The target was an HPt domain-containing protein from Mycobacterium.

Target sequence: MTDSPYSEQPAPQDLKKIAADFATARRLFADMAAADQEGVAEGLRRVEESGRGASVLLAACQLGLEFARTCESANLLRDDEGPLTLQVFLDSSALNQLAAQAD

Starting minibinder sequence: SKKSKKILEFLEDIFKKNGPTEAAKELKKFFKSSSEFSELFTAFLEMFVEATKSNDKKKLALFFAFAAFLYDIIVENDPDASEYLRYLRLLQ

This is the structural model for those sequences.
Amino acid sequence: MTDSPYSEQPAPQDLKKIAADFATARRLFADMAAADQEGVAEGLRRVEESGRGASVLLAACQLGLEFARTCESANLLRDDEGPLTLQVFLDSSALNQLAAQAD
Amino acid sequence: SKKSKKILEFLEDIFKKNGPTEAAKELKKFFKSSSEFSELFTAFLEMFVEATKSNDKKKLALFFAFAAFLYDIIVENDPDASEYLRYLRLLQ
Repeated sequence: MTDSPYSEQPAPQDLKKIAADFATARRLFADMAAADQEGVAEGLRRVEESGRGASVLLAACQLGLEFARTCESANLLRDDEGPLTLQVFLDSSALNQLAAQAD
Repeated sequence: SKKSKKILEFLEDIFKKNGPTEAAKELKKFFKSSSEFSELFTAFLEMFVEATKSNDKKKLALFFAFAAFLYDIIVENDPDASEYLRYLRLLQ
């Protein structure tokens, strides 16, 4: 049995830090998409200096997974036979197939 | 970048040889260095952009799988992070 989700509630300052981590992650995605290499380098430097690297990366991963769920809901995750759930899409050996292509 | 490409090759190799669980262990070792952290994060961001720009199903699958692996590794190894991210999910 896991601990109750309400017994170890985060402090309000921790919630603000987590929200800021998501904002930082979103900015890094946006800067990379804009090919702003200096913006990405500066953002990652600030993340490293803050000591919150793991937290910011976790936020970025969560945002990536939310994007994946959006794609699933829009039926964009597909094979030759039609739409796939996210689980099946990942389990269809996408990593193994890509690894077989790579040197 | 050259360093980011090297990291992507490393990740592809450990995923190919070891599957998700062993890849997570090797990635965690890689992740603890600050210089390797920035390169890993850069590679993750590059993978996102490449997947969305190219609309390549295989690159998209790689990006999502990578996000899932990193998420699970961090959550399993940082109990404070898992609690906070569950709470933030409810705020969305």

Every structure and binding outcome described here was predicted by computation, and none was measured.

The first candidate made two changes in binder helix 4, A61I+A68L. A61 rested against target F89, while A68 only grazed target L65. The pair was predicted to impair binding, and the starting sequence remained the working design. No reliable complex emerged, so the new contacts were unknown, but one or both sites may have lacked room for a larger side chain.

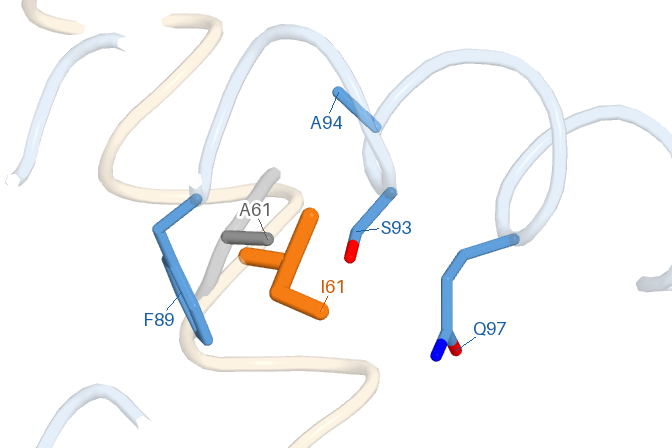
Binder change A61I near target F89 and S93, with the old side chain in gray, the new one in orange and target residues in blue. Throughout, dashed lines are the polar contacts of just the one model drawn; a bond that most other predictions lack is treated as absent in the text.

F41V+L45I+F64Y+Y71K altered binder helices 3 and 4. F41 lay among target L28, L44, V56, L57 and A60, and L45 met target L28, F29 and M32. F64 contacted target F67, A68, L77 and F89, while Y71 covered target L58, C61, Q62 and L65. The modelled interaction became much weaker, and the candidate was dropped. It had no dependable binding mode. Removing bulk and adding polarity along this largely hydrophobic surface probably disrupted packing, though no single change could be blamed.

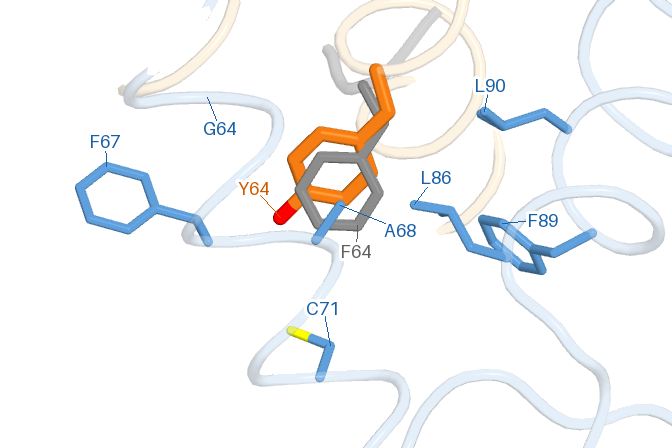
Binder change F64Y among target F67, A68 and F89.

Y87F removed the hydroxyl from a tyrosine in binder helix 5 that touched target L15. This was expected to reduce affinity and was not kept. The phenylalanine met target P10 instead. Elsewhere, binder A65 gained contact with target A94, and binder Q92 lost its hydrogen bond to target E66. A wholly nonpolar ring may have seated the helix differently.

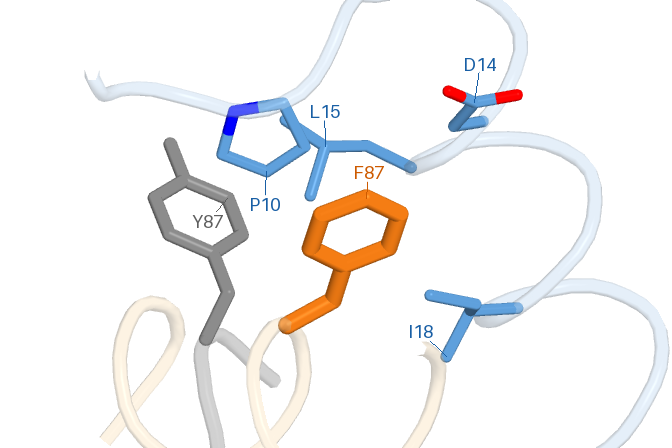
Binder change Y87F with target P10, D14, L15 and I18.

F31N+F37T replaced two aromatic residues with smaller, polar ones. F31, in binder helix 2, touched target L57, and F37, in helix 3, lay against target V47, E48, G53 and L57. Predicted binding was severely impaired, so both phenylalanines stayed. The binder could not be placed with confidence, perhaps because too much hydrophobic cover around target L57 disappeared at once.

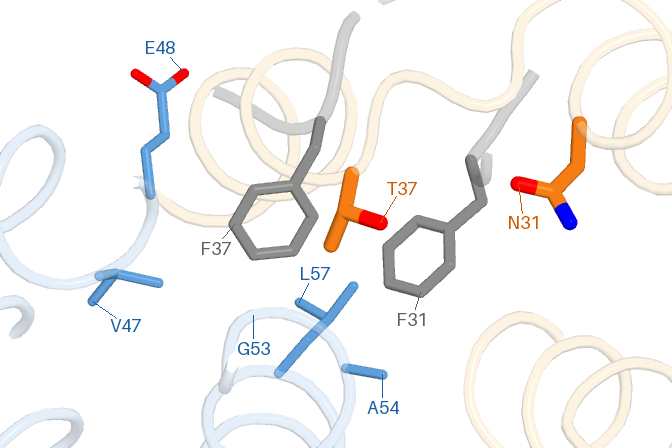
Binder changes F31N+F37T near target V47, G53 and L57.

In A67L+E83D, the helix 4 alanine had contacted target L65, whereas the helix 5 glutamate had no consistent partner. The modelled interaction got weaker, and the pair was set aside. Without a trustworthy complex the cause was uncertain, but crowding by leucine at the interface seemed likelier than an effect of shortening the glutamate.

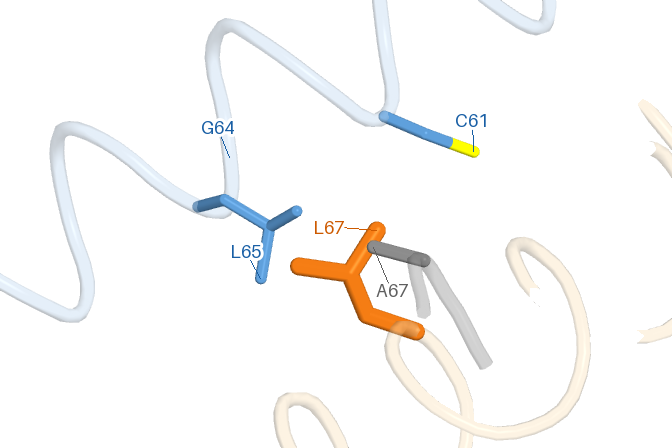
Binder change A67L facing target C61, G64 and L65.

L45Y+L62V changed a helix 3 leucine lying against target L28, F29 and M32, and a helix 4 leucine touching target L98. Affinity was expected to fall sharply, and neither change was retained. The candidate found no well-defined position on the target. Tyrosine may have been too bulky or polar for its hydrophobic site, and valine may have been too short to reach its partner.

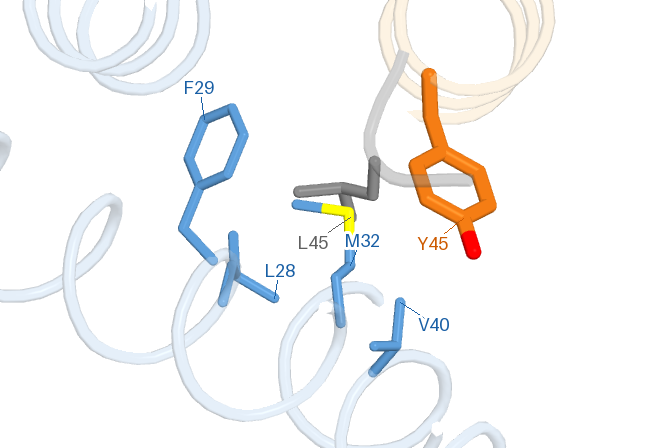
Binder change L45Y beside target L28, F29 and M32.

F64L+R89A removed the helix 4 ring that met target F67, A68, L77 and F89, along with a helix 5 arginine that made no lasting contact. The pair was predicted to impair binding greatly and was discarded. No convincing complex was obtained. Loss of the ring was the more plausible cause, since leucine offers less surface to neighboring aromatic residues.

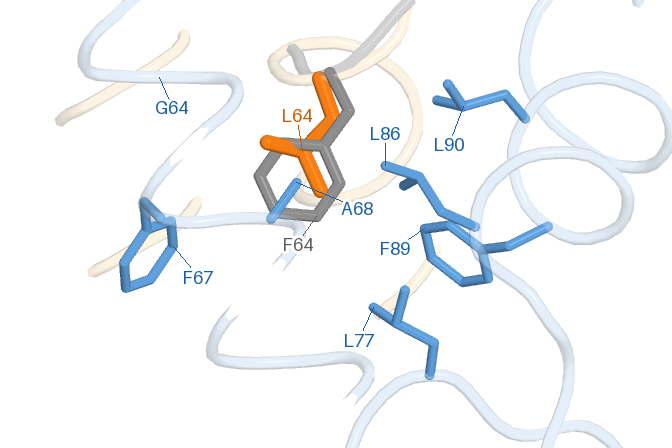
Binder change F64L with target F67, A68, L77 and F89.

Both changes in K58R+F63T fell in binder helix 4, where K58 brushed target Q97 and F63 lay against target F29 and G64. The modelled interaction weakened greatly, leaving the working design as it was. The new contacts could not be established. Because glycine has no side chain, a large ring can fill the space above target G64, which threonine probably could not do.

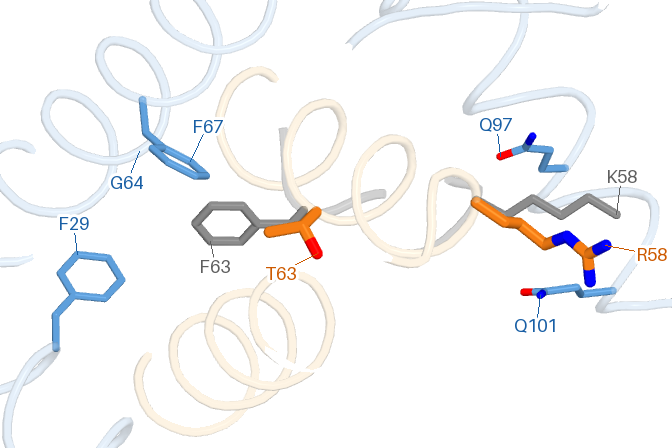
Binder changes K58R+F63T with target F29, G64 and Q97.

T42E+L88I changed a helix 3 threonine in marginal contact with target M32 and L44, and a helix 5 leucine touching target I18 and F22. The pair was expected to enhance affinity and became part of the working design. E42 rested against target L44, and I88 met target F22 and Q62. Binder Y84 gained contact with target L58 and a hydrogen bond to the backbone of target S55. These gains apparently outweighed the loss of contact between binder F37 and target E48, and the approach of binder E83 to the like-charged target D14.

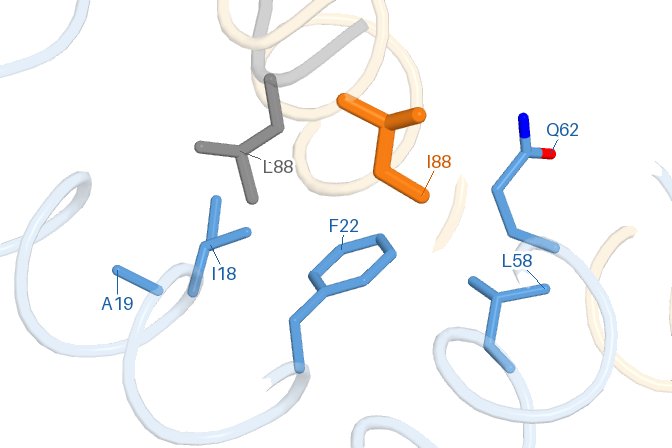
Binder change L88I near target I18, F22 and Q62.

Y87W enlarged the helix 5 ring, which now touched target P10, D14 and I18 and formed a hydrogen bond with D14. Predicted affinity was essentially unchanged, and the change was not adopted. Tryptophan kept the contacts with target P10 and I18 but lost those with D14. In possible compensation, binder L85 met target L58, and binder E83 no longer sat close to target D14.

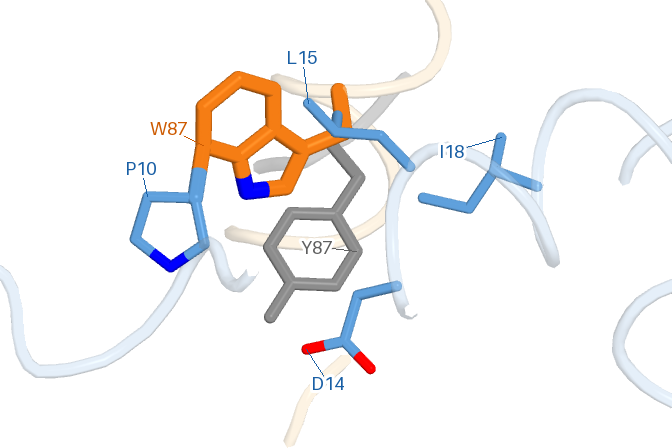
Binder change Y87W beside target P10, D14 and I18.

F64L+L70F exchanged residue types within binder helix 4. F64 contacted target F67, A68 and F89, and L70 contacted target C61. A large loss of affinity was predicted, and the candidate was rejected. Its placement was unresolved. This second setback involving F64L suggested that the ring was needed at that particular site, although crowding at position 70 could also have contributed.

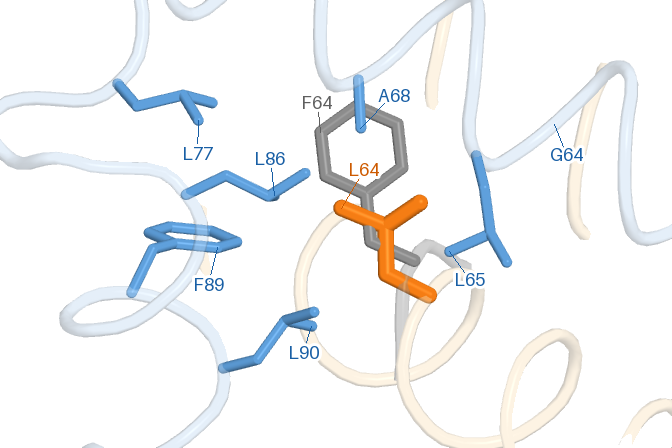
Binder change F64L near target A68, L86 and F89.

S34N+F48Y+L85A+Y87W spanned two binder helices. In helix 3, S34 skimmed target E48, and F48 met target F29 and F67. In helix 5, L85 had no stable contact, while Y87 engaged target P10, D14 and I18. The modelled interaction got stronger, and all four changes were carried forward. N34 had no steady partner, Y48 and W87 kept their predecessors' neighbors, and A85 grazed target L58. Binder R86 gained a hydrogen bond to the backbone of target S7, and the close approach of binder E83 to target D14 ended. However, the hydrogen bonds from binder positions 84 and 87 disappeared, as did contact between binder L90 and target P10. These mixed shifts did not clearly explain the gain.

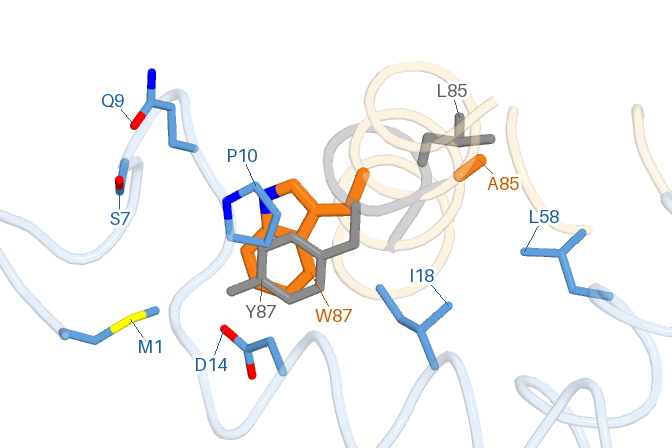
Binder changes L85A+Y87W with target P10, D14, I18 and L58.

F37I+S38V placed branched aliphatic residues side by side in binder helix 3. F37 had touched target V47, G53 and L57, and S38 had formed a hydrogen bond with target E48. The pair was predicted to improve binding and joined the working design. I37 met target G53 and A54, while V38 met target L44, V47 and E48. Binder N34 now touched target G51 and bonded to the backbone of target G53. Contacts from binder F44, V49 and R86 to target F29, A33 and S7, respectively, were lost. Sharing hydrophobic coverage between two compact side chains may have suited this glycine-containing stretch better than one large ring.

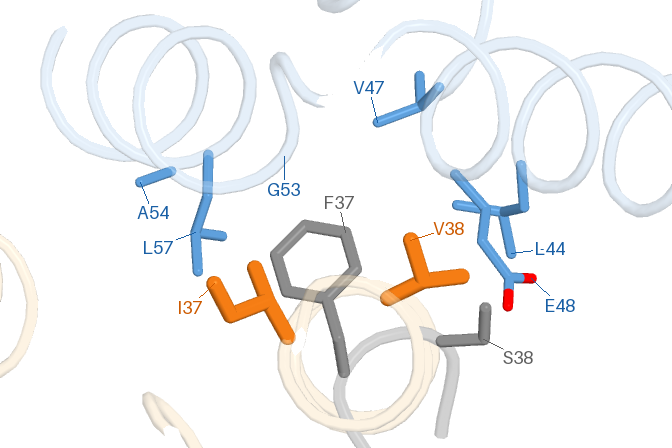
Binder changes F37I+S38V facing target L44, V47, E48, G53 and A54.

In K17I+I37L+A67L+I88F, only K17, in binder helix 1, had lacked a regular partner. I37 touched target G53 and A54, A67 touched target L65, and I88 touched target F22 and Q62. The combination was expected to reduce affinity substantially and was abandoned. No reliable arrangement was found. A67L was again a suspect, but the reshaped side chain at 37 or the larger one at 88 might also have fitted poorly.

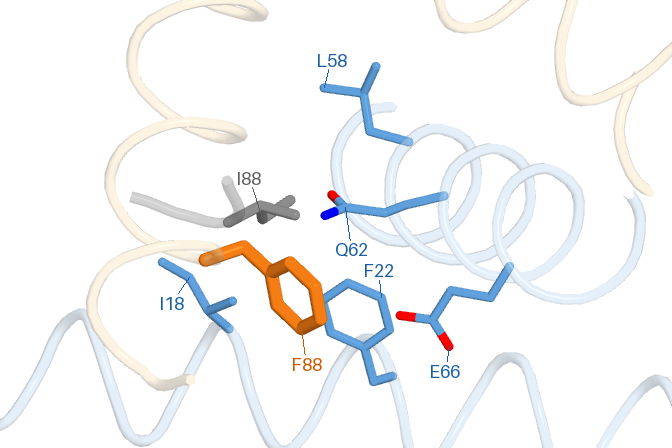
Binder change I88F among target F22, L58 and Q62.

K57R replaced a helix 4 lysine that donated a hydrogen bond to the backbone of target R78. The modelled interaction stayed about as strong, and lysine was retained. Arginine lost that bond and sat near the positive charge of target R78, while binder R86 regained its bond to the backbone of target S7. The effects may have cancelled.

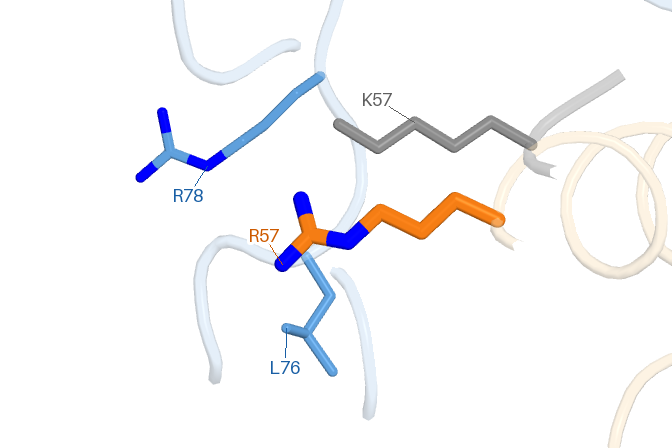
Binder change K57R near target L76 and R78.

K17Q+P20T involved the helix 1 lysine, which had no persistent contact, and a helix 2 proline that lightly brushed target L98. Expected affinity hardly moved, and the working design was left alone. Neither new residue engaged the target consistently, as would be expected of peripheral positions, although binder L90 picked up a contact with target E8.

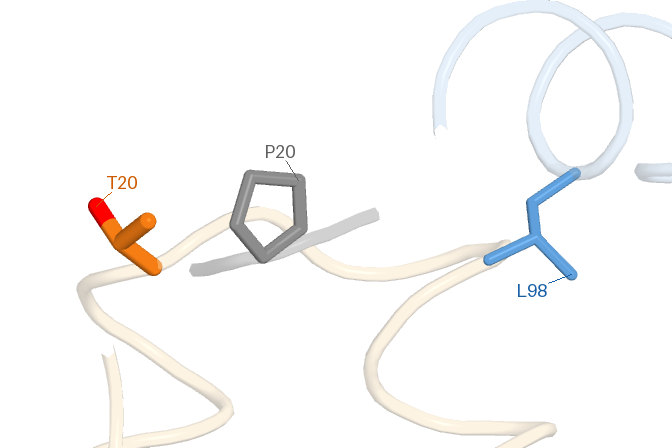
Binder change P20T with target L98.

L40I+I88V reshaped a helix 3 leucine lying against target L57 and shortened the helix 5 isoleucine that met target F22 and Q62. Binding was predicted to be impaired, so the pair was not kept. I40 only just reached target L57, while V88 retained both partners. Looser packing at position 40 was a plausible cause, though valine also offered less surface to bury.

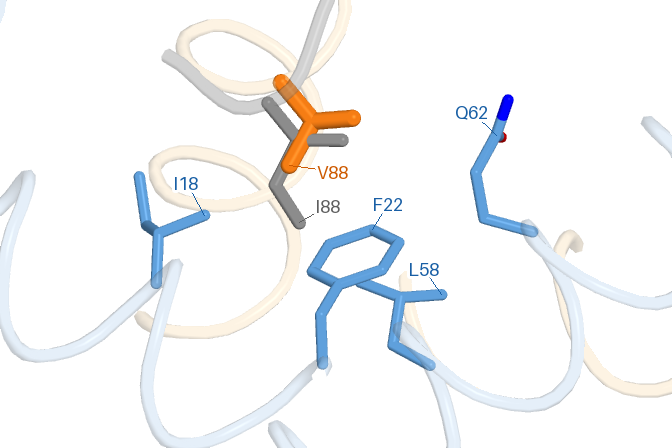
Binder change I88V beside target F22 and Q62.

A67S added a hydroxyl to the helix 4 alanine facing target L65. This single change was expected to enhance affinity and was adopted. Serine contacted target C61 and G64 as well as L65, and binder N34 gained a hydrogen bond to the backbone of target E48. No bond from the serine to the target was seen. It probably filled a tight space more fully, which would also fit the poorer predictions for both candidates carrying leucine there.

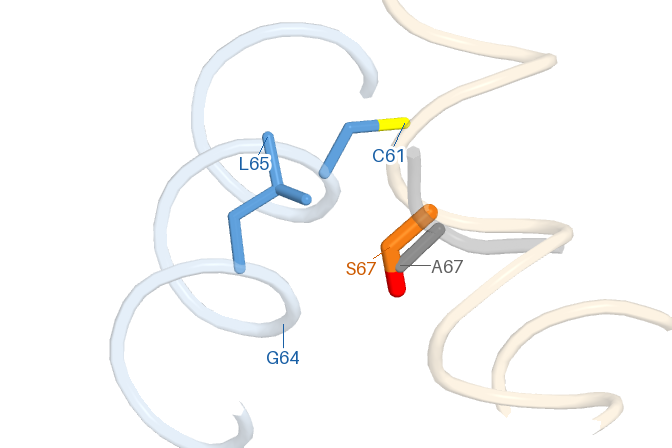
Binder change A67S facing target C61, G64 and L65.

K57R+S82A changed the helix 4 lysine, which now touched target F89 while bonding to the backbone of target R78, and a helix 5 serine without a settled contact. Predicted binding was about the same, and neither change was taken up. R57 stayed against target F89 and formed a hydrogen bond with target S92 instead, while binder F63 gained contact with target F67. Trading one hydrogen bond for another appeared to offer little.

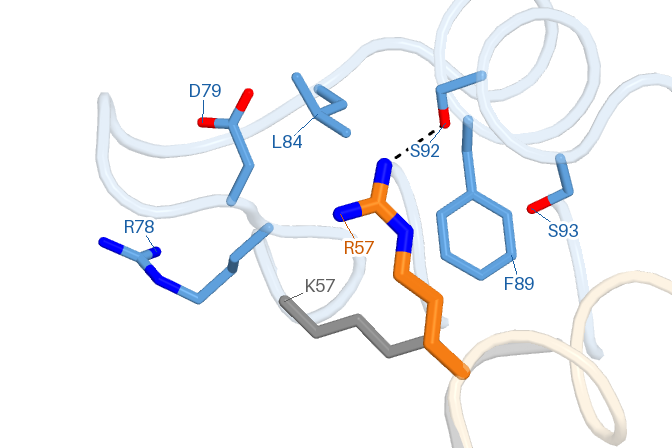
Binder change K57R with target R78, F89 and S92.

The best design overall carried S34N+F37I+S38V+T42E+F48Y+A67S+L85A+Y87W+L88I. It was predicted to bind far better than the starting minibinder, and its interface was modelled with confidence.

Final sequence: SKKSKKILEFLEDIFKKNGPTEAAKELKKFFKSNSEIVELFEAFLEMYVEATKSNDKKKLALFFAFSAFLYDIIVENDPDASEYARWIRLLQ

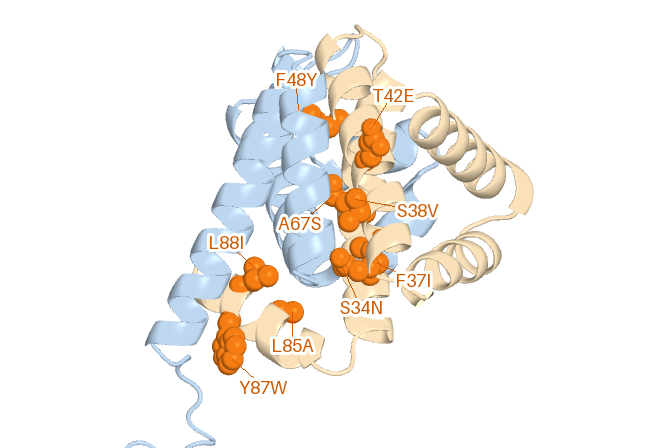
The whole final complex, with the target in pale blue, the binder in pale orange and side chains that differ from the start as orange spheres.

The predictions favored a broad, mostly hydrophobic face built from binder helices 3, 4 and 5. At its center, binder F41, F44, L45, Y48 and F63 covered the surface around target L28, F29, L57 and A60. Binder F64 met target F67 and F89, and binder Y71 met target L58 and C61. Keeping these rings and the leucine at 45 was favored, although the evidence came from combined changes and F44 was never varied. Position 67 called for a small side chain, and serine there was the only gain traced to a single change.

Toward the edges, the favored binder had compact branched residues at 37 and 38, near target V47 and G53, with N34 bonding to the target backbone and E42 resting on target L44. In helix 5 it had tyrosine or tryptophan at 87, against target P10 and I18, and isoleucine at 88, against target F22. Arginine at 57 brought no predicted advantage. The predictions argued against phenylalanine at 87, and against combinations that put bulky residues at 61, 67 or 68, made 31 and 37 both small and polar, or removed the central aromatic rings.